This handout concerns an HNH endonuclease from Spiroplasma, and the chain shown may be only one domain of it. The binder is a nanobody, a single antibody domain that reaches its target mainly through three loops, CDR1, CDR2 and CDR3. Nothing here comes from the lab: the structures are computed, and each effect is called from the interface score of a structure prediction model. Residues are numbered sequentially along each chain shown.

Target sequence: MAKFNNGVIDFDKEDIEAAWENAPHLVNKEKEEYRMCYICKFHMLKENFDKDKLSTYGWIVDLINLKKLDLDHKNFIAIHPWCMEYKKGLDNRSLLKKVKAQLWAFNDSKE
Starting design: EVQLVESGGGLVQAGGSLRLSCVASGIDLEYHLVAWYRQPPGNERDWVATILGDSTYYADSVKGRFTVSRDNAKNTLYLQMNSLEPEDTATYYCWDYYSNIWGQGTLVTVSS

Here is the predicted structure of the unmutated complex.
Amino acid sequence: MAKFNNGVIDFDKEDIEAAWENAPHLVNKEKEEYRMCYICKFHMLKENFDKDKLSTYGWIVDLINLKKLDLDHKNFIAIHPWCMEYKKGLDNRSLLKKVKAQLWAFNDSKE
Amino acid sequence: EVQLVESGGGLVQAGGSLRLSCVASGIDLEYHLVAWYRQPPGNERDWVATILGDSTYYADSVKGRFTVSRDNAKNTLYLQMNSLEPEDTATYYCWDYYSNIWGQGTLVTVSS
């Protein structure tokens, strides 16, 4: 269970998994390997947790609603680290709901 | 590139006040977990205060005396320090959780 300790949030394995499970799906990819960052709509790779280089398509745990410290699993989300800078507000629950209401596909070439 | 620059330190008598500033570039402080730490002479860095979104948190030793705040338009973190004690003497650092970047620090000396 996530805890606020000495100035930081300590996420455990179940919290990290909840953040991943809350992220939008890509309809043409395995949801246990790929999810979509709801900020930029590009993919993330499950195996690259806590990788911050762009080429890794890595992800971190973020809070969906920052209006108050809410450490419930429902408030956790996986995003690209670099997409933190493209957020537009402190409460992104409506944005996430809107993004999840659409169908998204990963485009790759078969050629 | 992420850069954090502290200012506002100096010499103050016990009971006095100071306001520290931390100006950020390369990140938007509004969405980051950002904190003040301090390092007393010859000691380890200690957590002082954290801001995340609209929420603030304080170490027990500074509650009621220190206030952390953020000005989003200036991308600046503040620490208002009141009722200063000699034990508050330290180099004060701002820190961003996500980038793990520290400022260079600003020295606060509280004389009795």
């Amino acid at each position: 269970m996530a805890k606020f300790n000495n100035g930081v949030i300590d996420f455990d394995k179940e919290d990290i998994e909840a953040a991943w499970e809350n992220a939008p799906h890509l309809v043409n990819k395995e949801k246990e390997e790929y999810r979509m960052c709801y900020i930029c709509k590009f993919h993330m790779l499950k195996e690259n947790f806590d990788k911050d280089k762009l080429s890794t398509y890595g992800w971190i745990v973020d809070l969906i609603n920052l209006k108050k410290l809410d450490l419930d699993h429902k408030n956790f989300i996986a995003i690209h680290p670099w997409c933190m800078e493209y957020k537009k507000g402190l409460d992104n629950r409506s944005l996430l709901k809107k993004v999840k209401a659409q169908l998204w596909a990963f485009n790759d070439s078969k050629e | 590139e992420v850069q954090l620059v502290e200012s506002g330190g100096g010499l103050v008598q016990a009971g006095g006040s100071l306001r520290l500033s931390c100006v950020a570039s390369g990140i938007d402080l509004e969405y980051h977990l950002v904190a003040w730490y301090r390092q007393p002479p010859g000691n380890e860095r200690d957590w002082v205060a954290t801001i995340l979104g609209d929420s603030t948190y304080y170490a027990d030793s500074v509650k009621g005396r220190f206030t952390v705040s953020r000005d989003n338009a200036k991308n600046t973190l503040y620490l208002q320090m009141n009722s200063l004690e000699p034990e508050d003497t330290a180099t004060y650092y701002c820190w961003d959780y996500y980038s793990n970047i520290w400022g260079q620090g600003t020295l606060v000396t509280v004389s009795s």

In the starting model, CDR1 lies against the target's helix residues Met84 and Glu85 and the loop from Lys87 to Leu90. Binder Tyr31 packs across that loop, and its side chain hydrogen-bonds to the backbone of Lys87 and Gly89. His32 packs on Met84 and Glu85 and hydrogen-bonds to Glu85. CDR2 covers another patch: Thr50 meets the target's Phe4 and Gly7, Leu52 meets Leu66, and Tyr57 packs on Phe4 and Leu69. From CDR3, Trp95 and Tyr97 pack on the target's Val8, while Tyr98 reaches Ile60 and Met84. Leu33 adds a contact with Ile9, and Trp47, from the framework, packs on Phe4, Asn6 and Gly7.

Each mutant below is compared with the best design so far, called the reference. At the outset, that is the starting design.

Problem: One mutant combines Ser55Thr in CDR2 with Tyr97Gly in CDR3. What does the pair do to the interface?

Solution: The pair is inferior by the score. Residue 55 grazes the target's Lys67, Lys68 and Leu69 both before and after. At 97, the tyrosine's packing on the target's Val8 disappears, since glycine has no side chain to replace it. That loss is a likely cause, but the two substitutions are not separated. The reference stays as it is.

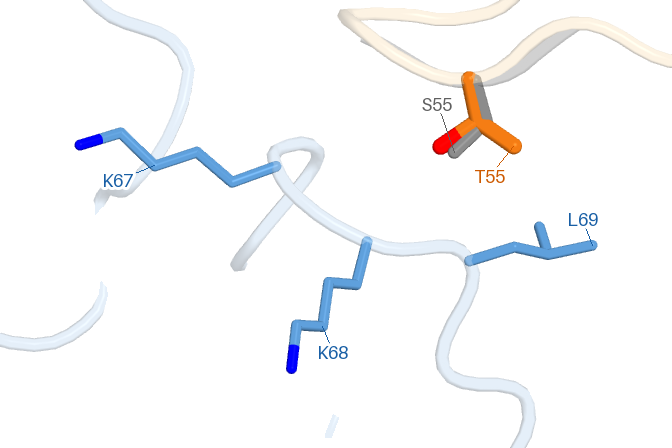
Close-up of Ser55Thr near the target's Lys67, Lys68 and Leu69, with the old side chain in gray, the new one in orange and the target in blue. These views use one predicted model apiece and draw its polar contacts as dashes; the text goes by what most predictions agree on, which may be fewer bonds.

Problem: Two CDR1 substitutions come together, Asp28Ile and Tyr31Asn. Does the loop keep its hold?

Solution: The modelled interface deteriorates sharply, and the reference is kept. Asn31 touches only the target's Lys87, where Tyr31 had spanned Met84 to Leu90. Residue 28 loses its backbone hydrogen bond to Glu85, and His32 lets go of Glu85 too. Asparagine is probably too small to cover the tyrosine's ground, though this mutant cannot say how much Asp28Ile contributes.

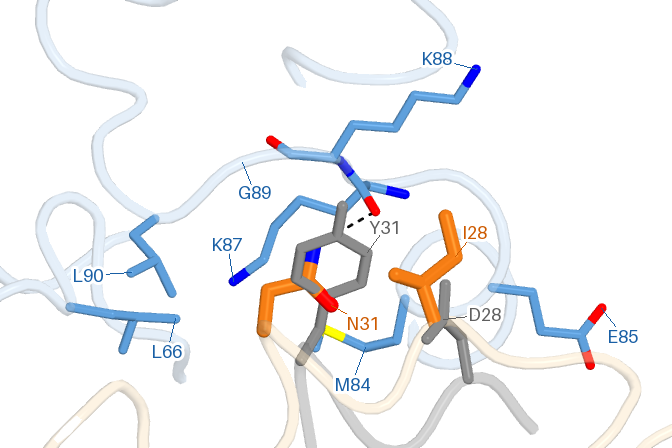
Close-up of Tyr31Asn and Asp28Ile near the target's Leu66, Met84, Glu85, Lys87, Lys88, Gly89 and Leu90.

Problem: Tyr57Phe in CDR2 removes a hydroxyl group, and Ser99Arg in CDR3 adds a long, positive side chain. How does this pair fare?

Solution: It is superior by the score, and both substitutions enter the reference. Phe57 packs on the target's Phe4 and Leu69 just as the tyrosine did. Arg99 comes close to Glu85, where Ser99 had no steady contact. Opposite charges may help there, but the credit cannot be divided between the two changes. The gain comes even though Tyr31 loses its packing on Met84 and His32 its packing on Glu85.

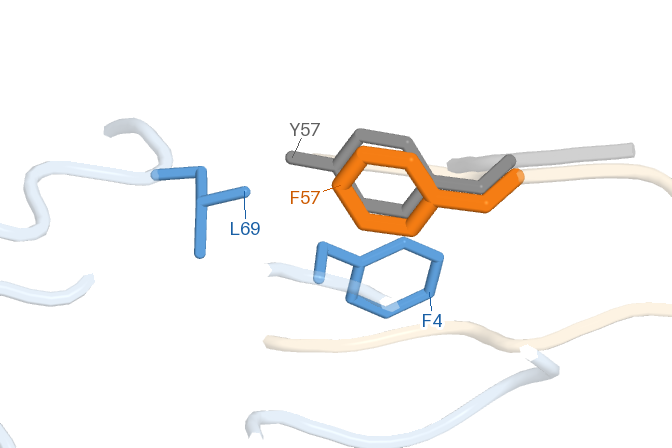
Close-up of Tyr57Phe against the target's Phe4 and Leu69.

Problem: Tyr31Arg replaces the CDR1 tyrosine with a long, charged residue. Can arginine take over its role?

Solution: This mutant is expected to be a weaker binder, so Tyr31 stays. In the reference, the tyrosine packs on the target's Lys87, Lys88, Gly89 and Leu90. Arginine keeps only Lys87, by packing and by a hydrogen bond to its backbone. New CDR3 contacts with Val61, Asp62 and Pro81 do not make up the difference. The narrower coverage is the likely reason.

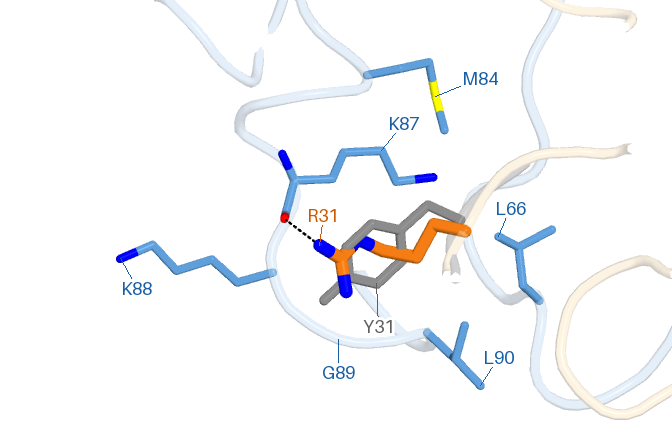
Close-up of Tyr31Arg near the target's Leu66, Met84, Lys87, Lys88, Gly89 and Leu90.

Problem: Phe57Ala cuts the CDR2 phenylalanine back to a single methyl group. How much does the interface depend on that ring?

Solution: Heavily, it seems: the substitution is predicted to be strongly deleterious, and Phe57 is retained. The phenylalanine packs on the target's Phe4 and Leu69. For the alanine version the model offers no placement it trusts, so new contacts cannot be read. Alanine is probably too small to fill the space between those two greasy residues.

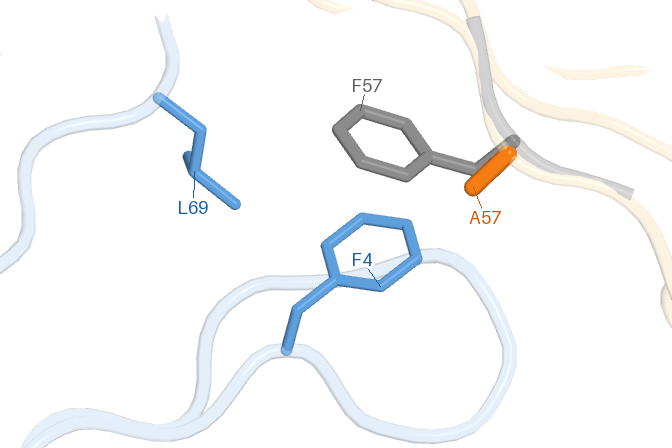
Close-up of Phe57Ala, laid onto the reference's pose, beside the target's Phe4 and Leu69.

Problem: Asp54Leu, in CDR2, trades a negative charge for a greasy side chain. Is that a good exchange here?

Solution: Yes, by the score: the modelled interface improves, and Leu54 joins the reference. Asp54 only skimmed the target's Leu66, Lys67 and Leu90. Leu54 packs on Lys67 and Leu90 and pairs backbone to backbone with Leu66. In CDR3, Tyr97 also gains a side-chain hydrogen bond to the backbone of Ile9. A greasy side chain plausibly suits the neighbourhood of Leu90 better than a charged one.

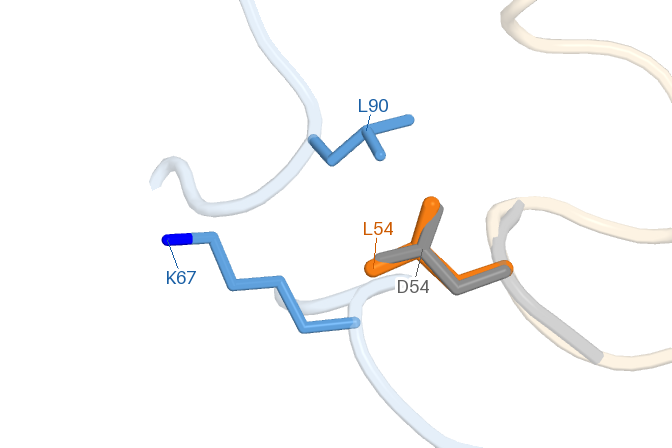
Close-up of Asp54Leu near the target's Lys67 and Leu90.

Problem: His32Phe keeps an aromatic ring in CDR1 but gives up its polar nitrogens. Is the ring enough?

Solution: It is not, according to the model, which ranks this mutant far below the reference; His32 remains. Phe32 still packs on the target's Met84 and Glu85, but the hydrogen bond to Glu85 is gone. Ile27 and Asp28 also lose their contacts with Glu85, and Leu33 shifts from Ile9 to Val8. Losing a polar partner for the charged Glu85 is a plausible part of the cause.

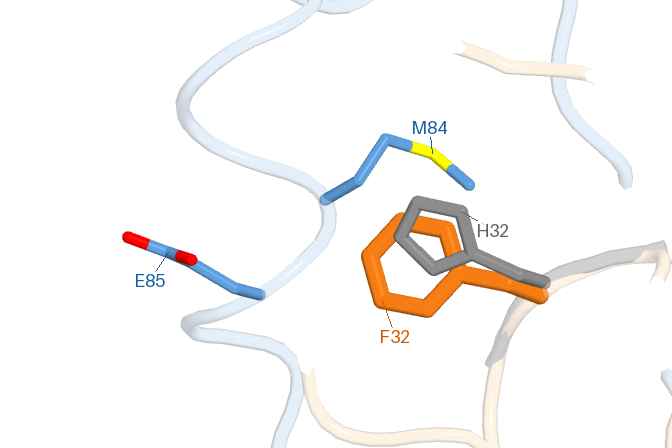
Close-up of His32Phe near the target's Met84 and Glu85.

Problem: Tyr31Glu places a negative charge near two target lysines, Lys87 and Lys88. Does the attraction pay?

Solution: Not in this model: the substitution is predicted to be highly deleterious, and Tyr31 stays. Only a hydrogen bond to the backbone of the target's Gly89 survives, and all the tyrosine's packing on Met84, Lys87, Gly89 and Leu90 is lost. Farther away, Leu33 leaves Ile9, and Leu54 and Ser55 lose hydrogen bonds to Leu66 and Leu69. Favourable charge apparently cannot stand in for broad packing.

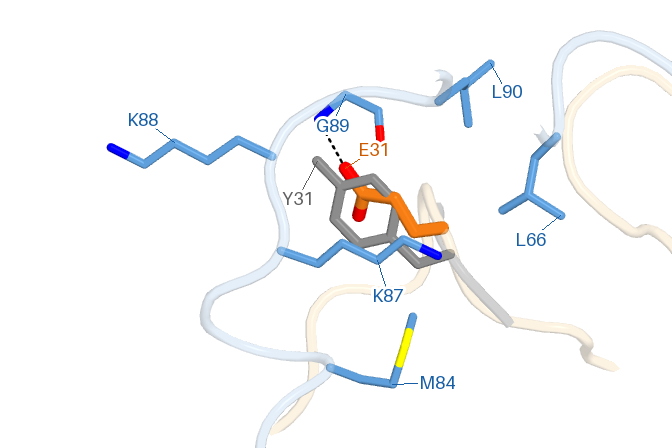
Close-up of Tyr31Glu near the target's Leu66, Met84, Lys87, Lys88, Gly89 and Leu90.

Problem: Tyr31Lys sets a positive charge beside those same lysines. What should happen?

Solution: The substitution is predicted to be neutral, and the reference is left unchanged. Lys31 loses the tyrosine's hydrogen bonds to the backbone of Lys87 and Gly89, yet it still packs on the target's Met84, Lys87, Lys88 and Gly89. Glu30 picks up a contact with Leu90, which residue 31 no longer touches. The long side chain probably holds its own by covering most of the same surface, despite the like charges.

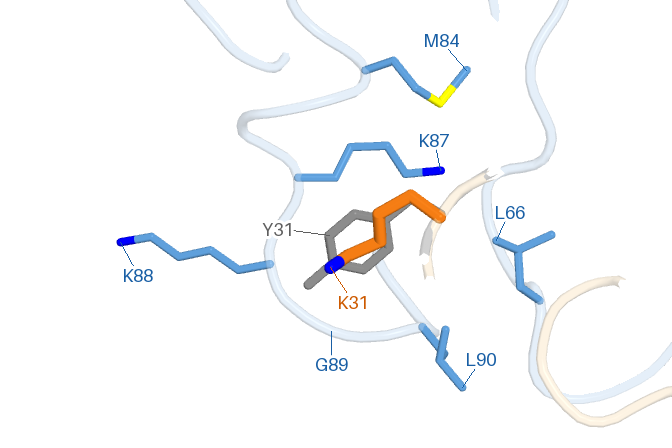
Close-up of Tyr31Lys near the target's Leu66, Met84, Lys87, Lys88, Gly89 and Leu90.

Problem: Tyr31Leu tries a purely greasy side chain at the same CDR1 position. Is greasiness what counts?

Solution: Not by itself, since this mutant is inferior by the score and Tyr31 is kept. Leucine packs on the target's Met84 and Lys87 but misses Gly89 and Leu90, and it cannot form the tyrosine's side-chain hydrogen bonds. Its smaller size likely leaves part of the loop uncovered.

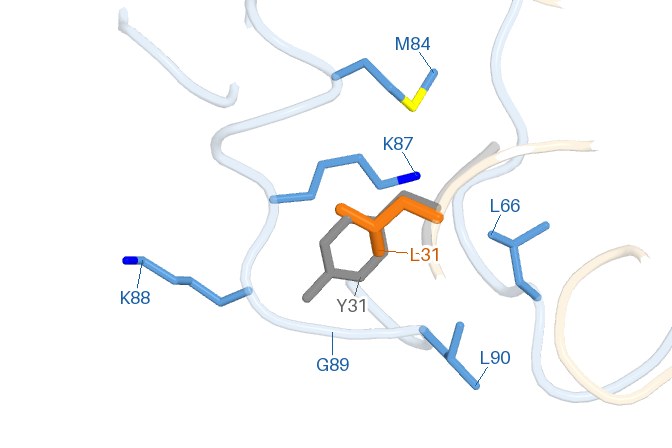
Close-up of Tyr31Leu near the target's Leu66, Met84, Lys87, Lys88, Gly89 and Leu90.

Problem: Asp28Ile returns, this time alone and with Tyr31 in place. What does it do on its own?

Solution: It is expected to make a stronger binder, and Ile28 is carried forward. The backbone hydrogen bond from residue 28 to the target's Glu85 is kept, and the isoleucine side chain now packs on Glu85 as well. Glu30 also gains packing on Leu90. Removing a negative charge from beside the negative Glu85 may explain the benefit.

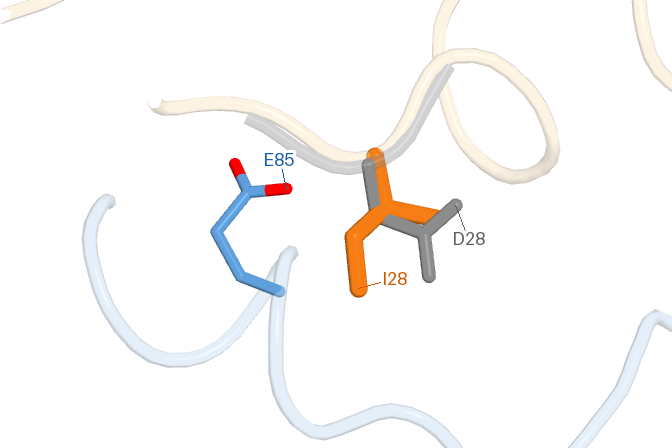
Close-up of Asp28Ile beside the target's Glu85.

Problem: Leu33Trp puts a much larger side chain at the end of CDR1. Does more surface mean a better fit?

Solution: The modelled interface deteriorates, so Leu33 stays. Trp33 itself gains contacts, packing on the target's Val8, Ile9 and Phe11 and hydrogen-bonding to the backbone of Gly7. Its neighbours lose theirs: Thr50 no longer packs on Gly7, and Tyr97 gives up both Val8 and its hydrogen bond to Ile9. The bulky ring probably crowds residues that were already well placed.

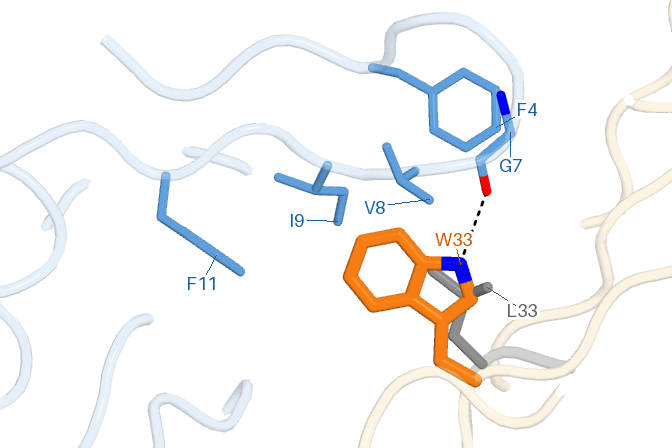
Close-up of Leu33Trp near the target's Phe4, Gly7, Val8, Ile9 and Phe11.

Problem: Thr50Arg replaces a small polar residue in CDR2 with a long, charged one. Is there room?

Solution: Probably not: by the score this mutant is far inferior, and Thr50 remains. The threonine packs on the target's Phe4 and Gly7 and hydrogen-bonds to the backbone of Gly7. With arginine, the model settles on no reliable placement, so its contacts are unknown. Size and charge are both reasonable suspects.

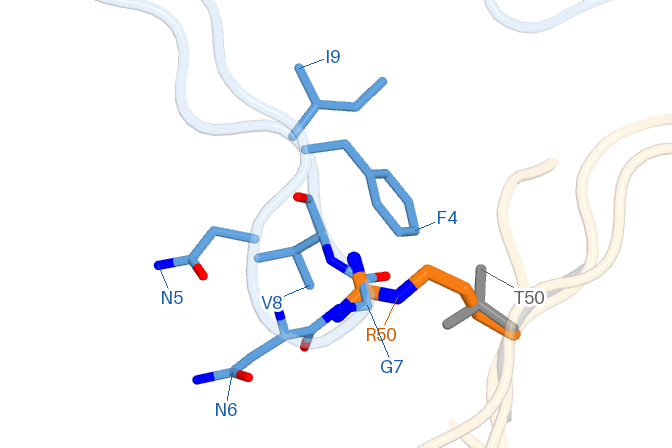
Close-up of Thr50Arg, laid onto the reference's pose, near the target's Phe4, Asn5, Asn6, Gly7, Val8 and Ile9.

Problem: Phe57Thr in CDR2 is paired with Tyr97Ser in CDR3, so two aromatic rings become small polar side chains. What follows?

Solution: The pair is predicted to be deleterious, and neither substitution is kept. Thr57 still packs on the target's Phe4 but loses Leu69. Ser97 has no steady contact, whereas Tyr97 packed on Val8 and hydrogen-bonded to the backbone of Ile9. Lost greasy surface is a likely factor, with the share of each position unknown.

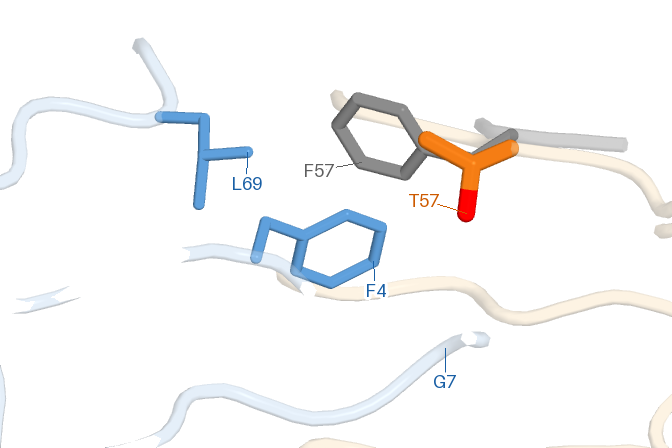
Close-up of Phe57Thr near the target's Phe4, Gly7 and Leu69.

Problem: Phe57Leu keeps a sizeable greasy side chain but drops the aromatic ring. Does the ring itself matter?

Solution: Apparently little, as the score barely moves and the reference stands. Leu57 packs on the same two target residues, Phe4 and Leu69, and Tyr37 gains a hydrogen bond to the backbone of Asn6. Greasy bulk, more than aromaticity, seems to be what this spot needs.

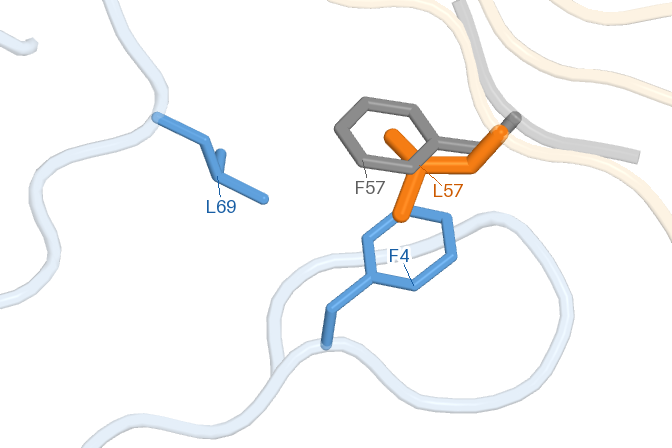
Close-up of Phe57Leu against the target's Phe4 and Leu69.

Problem: His32Tyr offers CDR1 a ring that can also hydrogen-bond. Can it replace the histidine?

Solution: It is predicted to be a weaker binder, and His32 is retained. Tyr32 packs on the target's Met84 and Glu85 and hydrogen-bonds to Glu85, just as histidine does. The listed contacts therefore do not explain the drop.

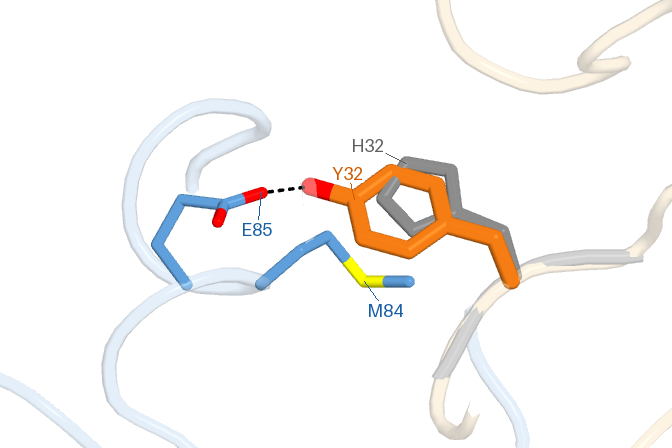
Close-up of His32Tyr near the target's Met84 and Glu85.

The overall best is thus the reference carrying Tyr57Phe, Ser99Arg, Asp54Leu and Asp28Ile, and it ranks far above the starting design by the score. In its model, Arg99 forms a salt bridge with the target's Glu85 and hydrogen-bonds to the backbone of Pro81.

Final design: EVQLVESGGGLVQAGGSLRLSCVASGIILEYHLVAWYRQPPGNERDWVATILGLSTFYADSVKGRFTVSRDNAKNTLYLQMNSLEPEDTATYYCWDYYRNIWGQGTLVTVSS

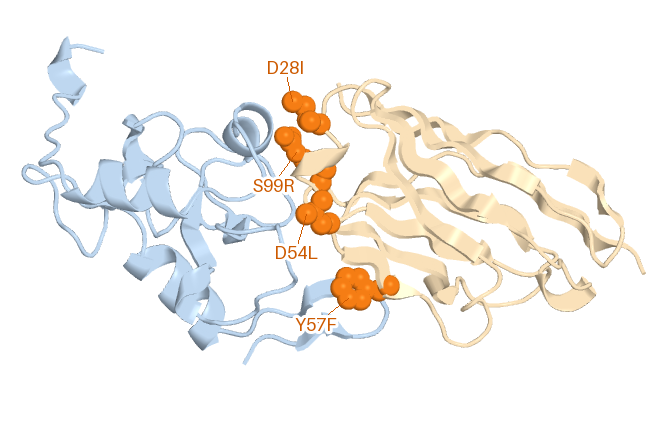
The whole final complex, with the target in pale blue, the binder in pale orange and the side chains that differ from the start as orange spheres.

What does this target want from a binder? The predictions favor a CDR1 that spreads over Met84, Glu85 and the loop from Lys87 to Leu90. Position 31 needs a long side chain with broad reach: tyrosine serves, lysine matches it, and arginine, leucine and glutamate fall short. Charge alone does not predict the result there. Position 32 favors histidine over phenylalanine or tyrosine, for reasons only partly visible. At 28, isoleucine beats aspartate beside Glu85 when tested alone.

In CDR2, position 57 calls for a large greasy side chain against Phe4 and Leu69; phenylalanine and leucine score alike, and alanine fails badly. Leucine at 54 improves on aspartate near Leu90. The small Thr50 is best left alone, as is Leu33, where tryptophan disturbs its neighbours.

In CDR3, Tyr97 looks worth keeping against Val8 and Ile9, but both of its replacements were tested alongside other changes. Arg99 is promising opposite Glu85, with the same caution, because it arrived together with Tyr57Phe. Overall, the model favors broad, well-fitted contact, and disfavors shrinking the side chains that provide it or forcing bulk into spots already filled.